# Minibinder variants against Pseudovibrio GFA

The target is the glutathione-dependent formaldehyde-activating protein (GFA) from Pseudovibrio, or possibly one domain of it.

Target sequence: MSDLKIYKGKCLCGEVSFKAEAPKKEVGLCHCTMCRRWNSGPFHALAIPFDALKVESGEENISYYRSSDYARRAFCSNCGSSLFYHGDKIPEIAHEVYFSAGLLEEPTGLKMAGHIFCASKGDYYEIEGDLPQHETV

Starting minibinder, 90 residues: GLFEATLRRFNPDGTVYSAVTVELPFDPHGSDVYDRLMEISKDLVARLGDSSKGLRMVPLQDDDNAVARLSRKDDDGNIVRYKLQLRRIQ

This is the structural model for those sequences.
């Protein structure tokens, strides 16, 4: 059986808190323009099974922005923290969410896995290191 | 608008096995983008001479530009992988 890791996190104001048990221990970084507008920076994403993500508090403060006909982005209505991306109408991945790693309590044990949409990165920073860099995906 | 749609099929080692490019109309902000991308993908897979039976698609989008990762199983059970890329040209 794969090892499962318990992750806990909360939004900036603390109203929304989460607990998740998930097998992934890697974070991907998305540099697309939409993620940069959403987060004021690239999006550090941890894939978590949606049915394993438990909202421990503040469910009433979780709002969704439908960013396309197939995906939505969750945020805290009180403080604006970006919570997760959900391809809820993409059959192949609707069972997962891509959670904002920046909200997680440390130590996480997470490692970076690579970068997507590197062709869309901001012109004011460089991507360092030897991790995979995909122009789009 | 008018888009350039390229579908690439990949070898297991990540190199390009085959590709096809067409121009077509596409609305990246429509209410049917998922279905439209699947239609485009199936048409282009067929133009490569491949079956689109069981084609799986994970789309992603950055503003007007859409991409998708696609896969299917061949008759031997091996995974065949594709990438679709749409880029606005008009």

The site consists mostly of loops. It includes target Cys32, Thr33, Met34 and Arg37, a patch formed by target Asp69, Tyr70 and Ile90 to Ile93, and target Phe117 to Ser120 together with the tail ending at Val137.

All structures and binding outcomes here come from computation, with no experimental measurement behind them. Each variant is built on and compared with the current lead, initially the starting design. Residues belong to the binder unless identified as the target's.

## 1. Tyr34→Val/Arg56→Met/Asp62→Leu

Tyr34 rests against target Tyr70, Ile90 and Pro91, Arg56 forms a salt bridge with target Glu92, and Asp62 hydrogen-bonds to target Thr33, Met34 and Ser120. With these substitutions in place, the modelled binder appears to underperform the current lead by a wide margin.

No reliable bound arrangement emerges. Removing an aromatic ring, a charge pair and a hydrogen-bonding group together is probably too costly, although their shares cannot be separated.

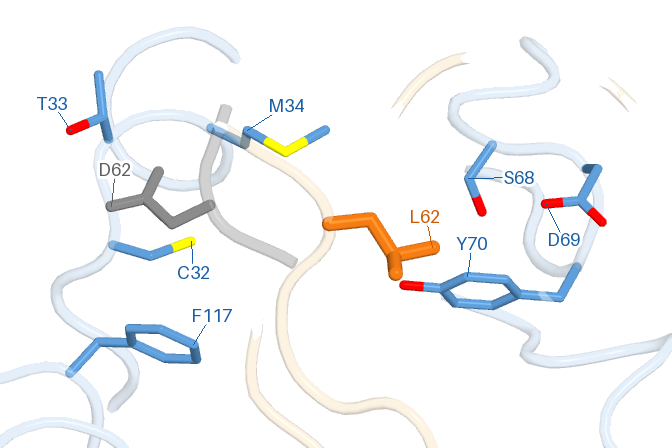
Asp62→Leu laid onto the earlier pose near target Thr33, Met34 and Phe117, with the old side chain gray, the new one orange and target residues blue. Throughout, dashed lines are the polar contacts of just the one model drawn; the text follows the consensus of the predictions, so the two can differ.

## 2. Gln61→Ile/Asp62→Tyr

Gln61 only grazes target Met34 and Tyr70, while Asp62 sits against target Cys32, Thr33 and Phe117. Relative to the current lead, the predicted binding outcome is a loss.

Ile61 gains packing and a backbone hydrogen bond with target Tyr70. Tyr62 reaches target Phe117 and Thr136 but makes none of the aspartate's hydrogen bonds, and the added packing apparently fails to compensate.

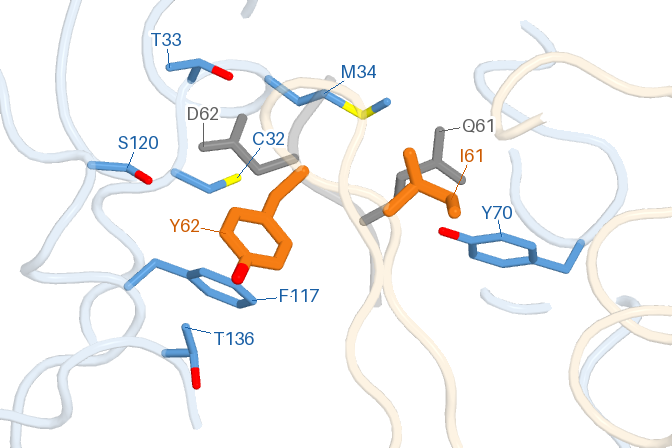
Gln61→Ile/Asp62→Tyr with target Thr33, Tyr70, Phe117 and Thr136.

## 3. Ser31→Lys/Asp62→Ser/Gln85→Tyr

Ser31 and Gln85 brush target Asp69 and Thr136, respectively, and Asp62 bridges target Thr33 and Ser120. As far as predicted binding goes, the combination is about neutral, and the lead is unchanged.

Ser62 keeps hydrogen bonds to target Thr33 and Ser120, while the other new residues remain peripheral. This suggests that a small polar side chain can serve here without a negative charge.

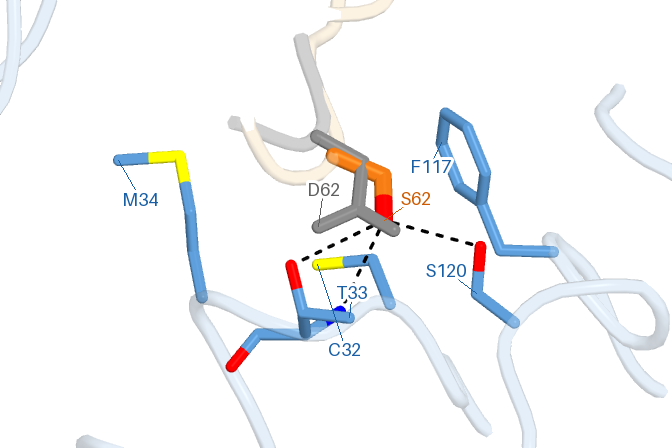
Asp62→Ser with target Cys32, Thr33, Phe117 and Ser120.

## 4. Arg56→Lys/Leu60→Lys

Arg56 pairs with target Glu92, and Leu60 lies against target Phe117 and Val137. In terms of computed binding, these substitutions make the binder far inferior to the current lead.

The variant cannot be placed on the target with confidence. Position 56 keeps its charge, so the likelier cause is Lys60, which would bring a charged group onto a nonpolar surface.

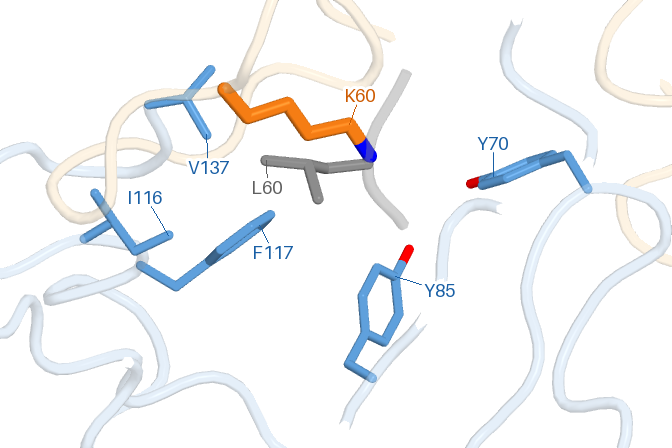
Leu60→Lys laid onto the earlier pose, with target Ile116, Phe117 and Val137.

## 5. Gly30→Asp/Val58→Leu

Gly30, in a loop, skims target Asp69, and Val58, in strand 3, contacts target Ile93. From what the model says, this pair likely diminishes binding severely.

There is no dependable complex to explain the result. Aspartate might strain the loop or repel target Asp69, or leucine might fit the strand less well than β-branched valine.

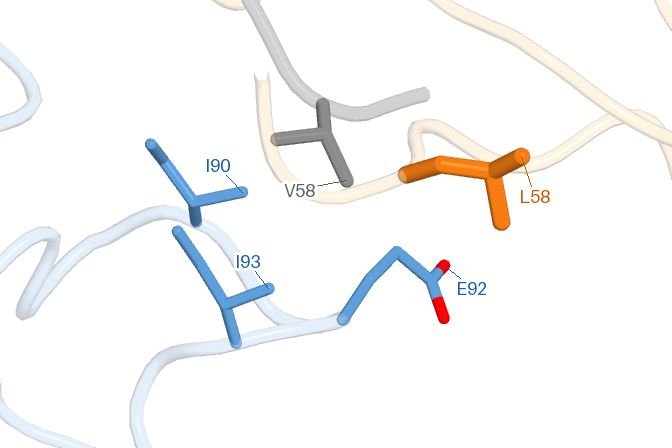
Val58→Leu laid onto the earlier pose, with target Ile90, Glu92 and Ile93.

## 6. Val58→Thr/Leu60→Val/Asp63→Ala

Val58 meets target Ile93, Leu60 spans target Phe117 and Val137, and Asp63 forms a salt bridge with target Arg37. Against the target, this variant is predicted to perform worse than the current lead.

Thr58 still touches target Ile93, but Val60 falls short of target Val137 and Ala63 cannot form the salt bridge. Thinner hydrophobic packing and the missing charge pair may both contribute.

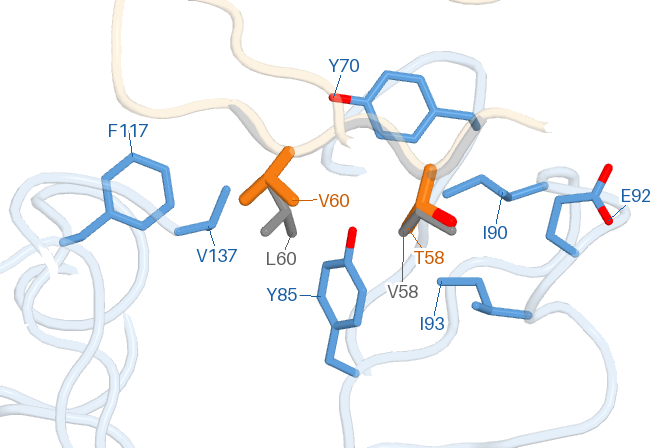
Val58→Thr/Leu60→Val with target Ile93, Phe117 and Val137.

## 7. Tyr34→Trp/Arg69→Leu

Tyr34, in helix 1, covers target Tyr70, Ile90 and Pro91, while Arg69, in strand 4, leans on target Val137. With both substitutions in place, the modelled binder appears to outbind the current lead by a large margin, and it becomes the new lead.

Both new residues keep their predecessors' partners, and Gln61 gains a hydrogen bond to target Tyr70. Leucine plausibly suits the target's valine better than charged arginine does, and tryptophan offers a broader ring, but neither effect is isolated.

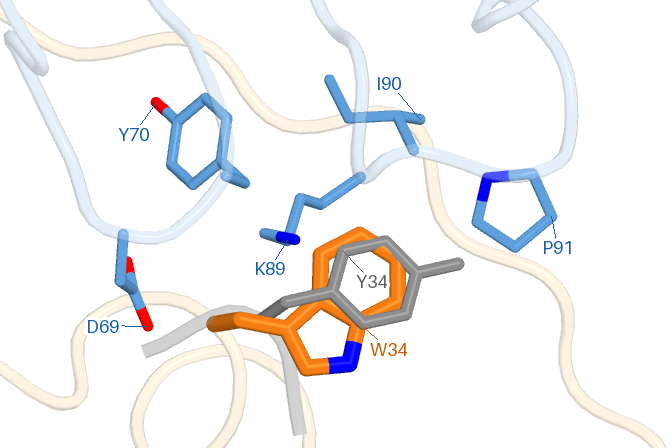
Tyr34→Trp with target Asp69, Tyr70, Ile90 and Pro91.

## 8. Ser31→Asp/Leu60→Phe

Ser31 lies at the fringe of target Asp69, and Leu60 now rests on target Phe117. With the current lead as the point of comparison, the computed outcome is a loss in binding.

Phe60 also reaches target Val137, but Gln61 loses its backbone hydrogen bond to target Tyr70, Asn65 its packing against target Phe117, and Gln85 its bond to target Thr136. The larger ring may push neighboring contacts apart, and Asp31 adds a potentially repulsive charge near target Asp69.

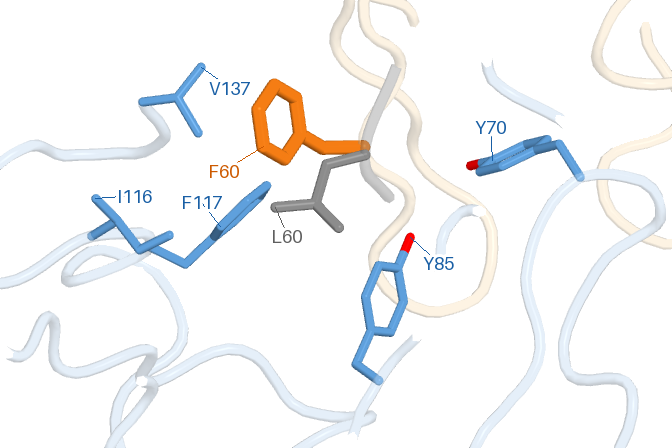
Leu60→Phe with target Tyr70, Phe117 and Val137.

## 9. Arg56→Lys/Val58→Ile/Asn65→Tyr

Arg56 pairs with target Glu92, Val58 contacts target Ile90, Glu92 and Ile93, and Asn65 touches target Phe117 and hydrogen-bonds to target Ser120. For predicted binding, this set is beneficial, and all three substitutions are carried forward.

Tyr65 trades the hydrogen bond for packing across target Phe117, Ala119 and Thr136. Ile58 keeps the same partners, and Lys56 touches target Glu92 without a salt bridge. Broader nonpolar contact probably outweighs the polar interactions given up.

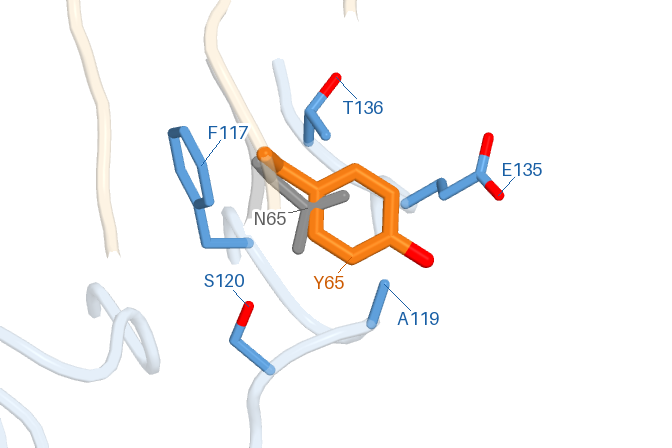
Asn65→Tyr with target Phe117, Ala119, Ser120 and Thr136.

## 10. Gln61→Trp/Asp62→Thr/Leu69→Tyr

Gln61 hydrogen-bonds to target Tyr70, Asp62 bonds to target Thr33 and Ser120, and Leu69 contacts target Val137. In modelled binding, these substitutions leave the binder far inferior to the current lead.

Its position on the target is too uncertain to read contacts from. The two large rings may crowd the interface, and threonine, although small and polar, has a branch that may not fit at position 62.

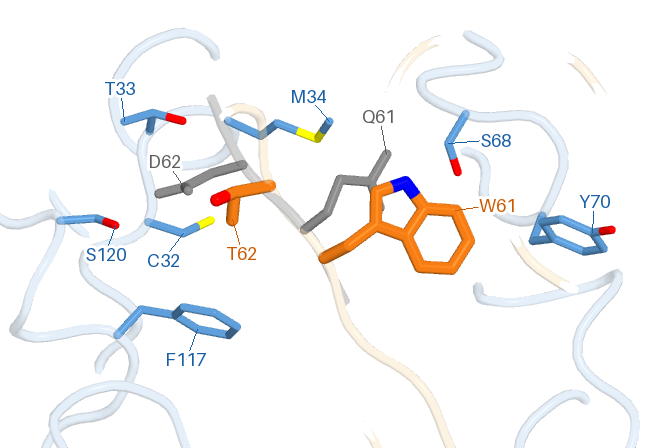
Gln61→Trp/Asp62→Thr with target Thr33, Met34, Tyr70 and Ser120.

## 11. Asp62→His/Tyr65→Thr

Asp62 and Tyr65 both touch target Phe117, with the aspartate also bonding to target Thr33 and Ser120. According to the model, replacing them this way likely diminishes binding sharply.

His62 only brushes target Met34, and Thr65 makes no lasting contact. Histidine seems too bulky for the aspartate's niche, and threonine too short to cover the surface under the tyrosine.

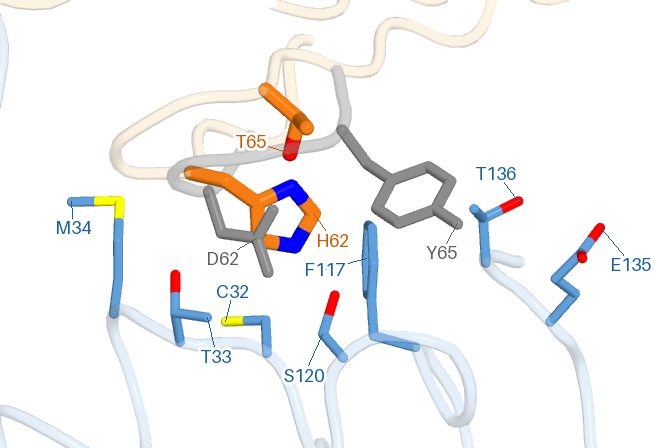
Asp62→His/Tyr65→Thr with target Met34, Phe117, Ser120 and Thr136.

## 12. Asp35→Asn/Gln61→Phe

Asp35 has no consistent target partner, whereas Gln61 bonds to target Tyr70 through both backbone and side chain. This variant is expected to perform far worse against the target than the current lead.

Asn35 remains uninvolved. Phe61 lies against target Met34 and Tyr70 without either hydrogen bond, and Tyr65 loses contact with target Phe117. Position 61 therefore seems to need a polar group as well as packing.

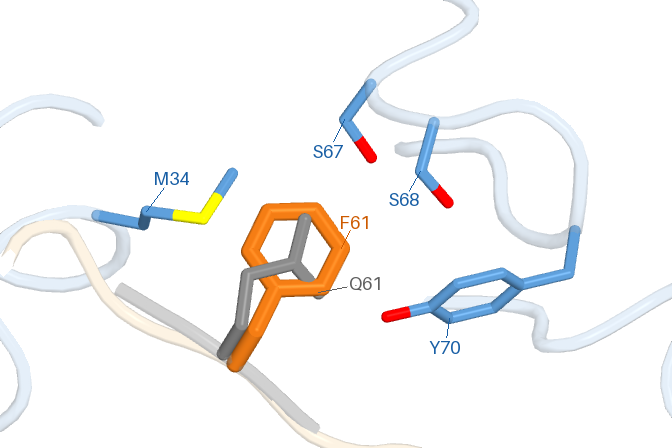
Gln61→Phe with target Met34, Ser68 and Tyr70.

## 13. Leu60→Phe/Asp62→Lys

Leu60 sits on target Phe117, and Asp62 tucks against target Cys32, Thr33 and Phe117. With this pair in place, the binder is predicted to underperform the current lead greatly.

No trustworthy binding geometry results. A long, positive lysine is unlikely to reproduce the aspartate's hydrogen bonds, and Phe60 may add crowding, as suspected in variant 8.

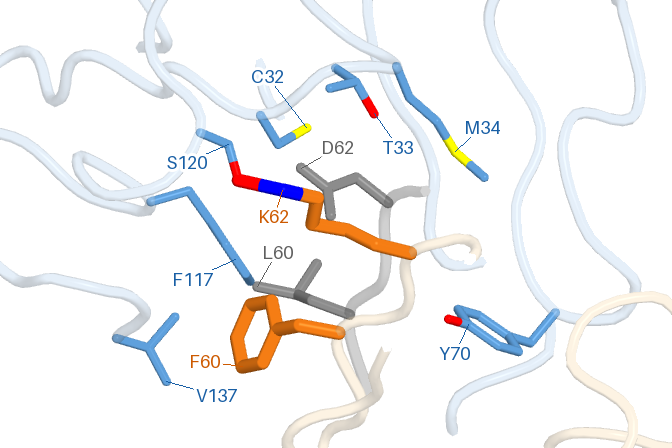
Leu60→Phe/Asp62→Lys with target Thr33, Phe117, Ser120 and Val137.

## 14. Asp62→Ile/Tyr65→Leu

Asp62 links target Thr33 and Ser120, while Tyr65 covers target Phe117, Ala119 and Thr136. Compared with the current lead, the predicted binding outcome is a large loss.

Ile62 contacts target Tyr70 instead, Gln61 loses its hold on that residue, and Leu65 merely skims target Ser120. Without hydrogen bonds from position 62, the loop probably shifts and disturbs its neighbors.

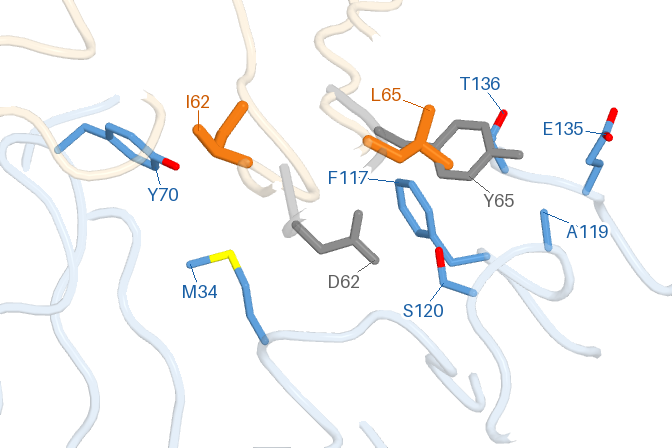
Asp62→Ile/Tyr65→Leu with target Tyr70, Phe117, Ala119 and Ser120.

## 15. Trp34→Tyr/Gln61→His

Trp34 now contacts target Ile90 and Pro91, and Gln61 hydrogen-bonds to target Tyr70. As far as computed binding goes, the pair is beneficial, and this variant becomes the lead.

His61 preserves the bonds to target Tyr70 and adds packing against target Met34. Tyr34 touches target Tyr70 and Ile90. Histidine plausibly combines ring packing with the polarity that phenylalanine lacks, though the return to tyrosine may also contribute. That return also hints that Leu69 matters in variant 7.

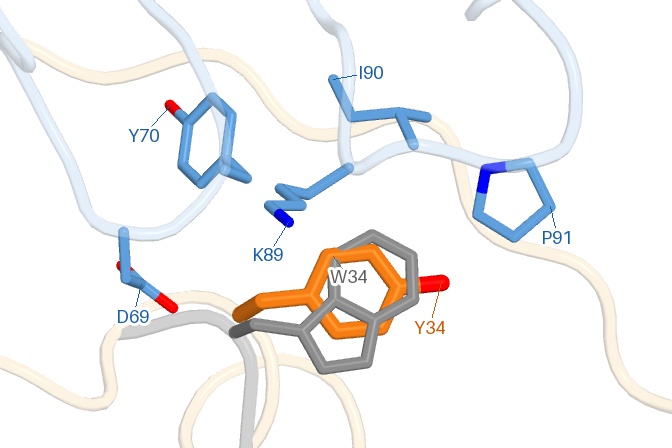
Trp34→Tyr with target Asp69, Tyr70, Ile90 and Pro91.

## 16. Asp32→Asn/Lys56→Ala

Asp32 has only glancing contact with target Asp69, and Lys56 rests against target Glu92. In terms of predicted binding, these substitutions put the binder roughly on par with the current lead, which is retained.

Asn32 stays marginal, and Ala56 still touches target Glu92. A positive charge at position 56 thus appears dispensable in this background.

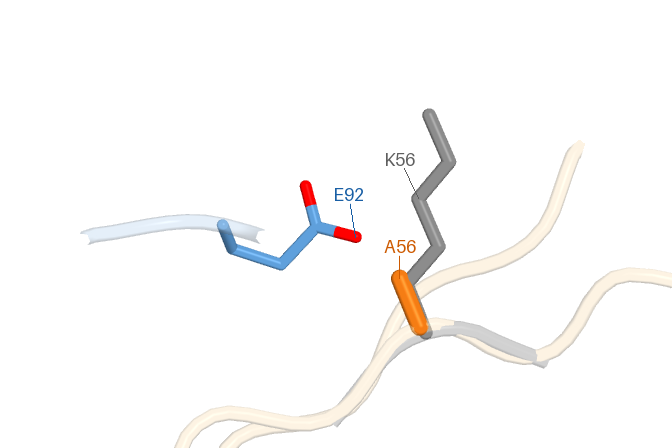
Lys56→Ala with target Glu92.

## 17. Asp35→Lys/Gln85→Arg

Asp35 grazes target Asp69, while Gln85, in strand 5, hydrogen-bonds to target Glu135 and Thr136. From what the model says, this pair likely has little effect on binding, and it is not carried forward.

Lys35 remains peripheral. Arg85 forms a salt bridge with target Glu135 in place of the glutamine's contacts, apparently an even exchange.

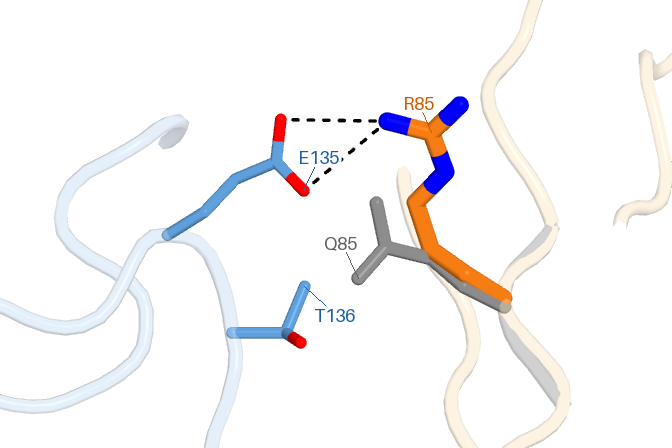
Gln85→Arg with target Glu135 and Thr136.

## The overall lead

Variant 15 is the best design, with predicted binding far better than that of the start. It carries Arg56→Lys/Val58→Ile/Gln61→His/Asn65→Tyr/Arg69→Leu, and its interface is modelled with confidence.

Final sequence: GLFEATLRRFNPDGTVYSAVTVELPFDPHGSDVYDRLMEISKDLVARLGDSSKGLKMIPLHDDDYAVALLSRKDDDGNIVRYKLQLRRIQ

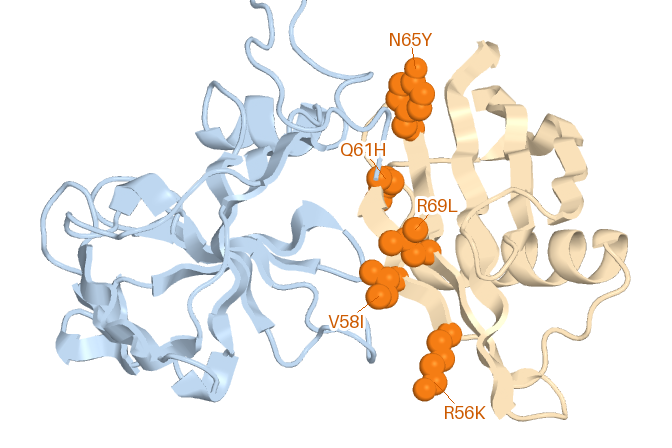
The final complex, with the target pale blue, the binder pale orange and side chains that differ from the start as orange spheres.

## What the target favors

The predictions favor a polar center flanked by hydrophobic packing. Position 62 does best with aspartate or serine, hydrogen-bonded to target Thr33 and Ser120. Beside it, the favored residues are histidine or glutamine at 61, bonded to target Tyr70, and Asp63, paired with target Arg37.

Around that center, the models prefer an aromatic residue at 34, isoleucine or valine at 58 against target Ile93, Leu60 and Tyr65 on target Phe117, and Leu69 on target Val137. Positions 56 and 85 appear more tolerant.

Because the substitutions come in groups, these preferences are inferences. They argue against bulky or branched residues at 62, large hydrophobic rings or isoleucine at 61, a larger, smaller or charged replacement for Leu60, and trimming the ring at 65.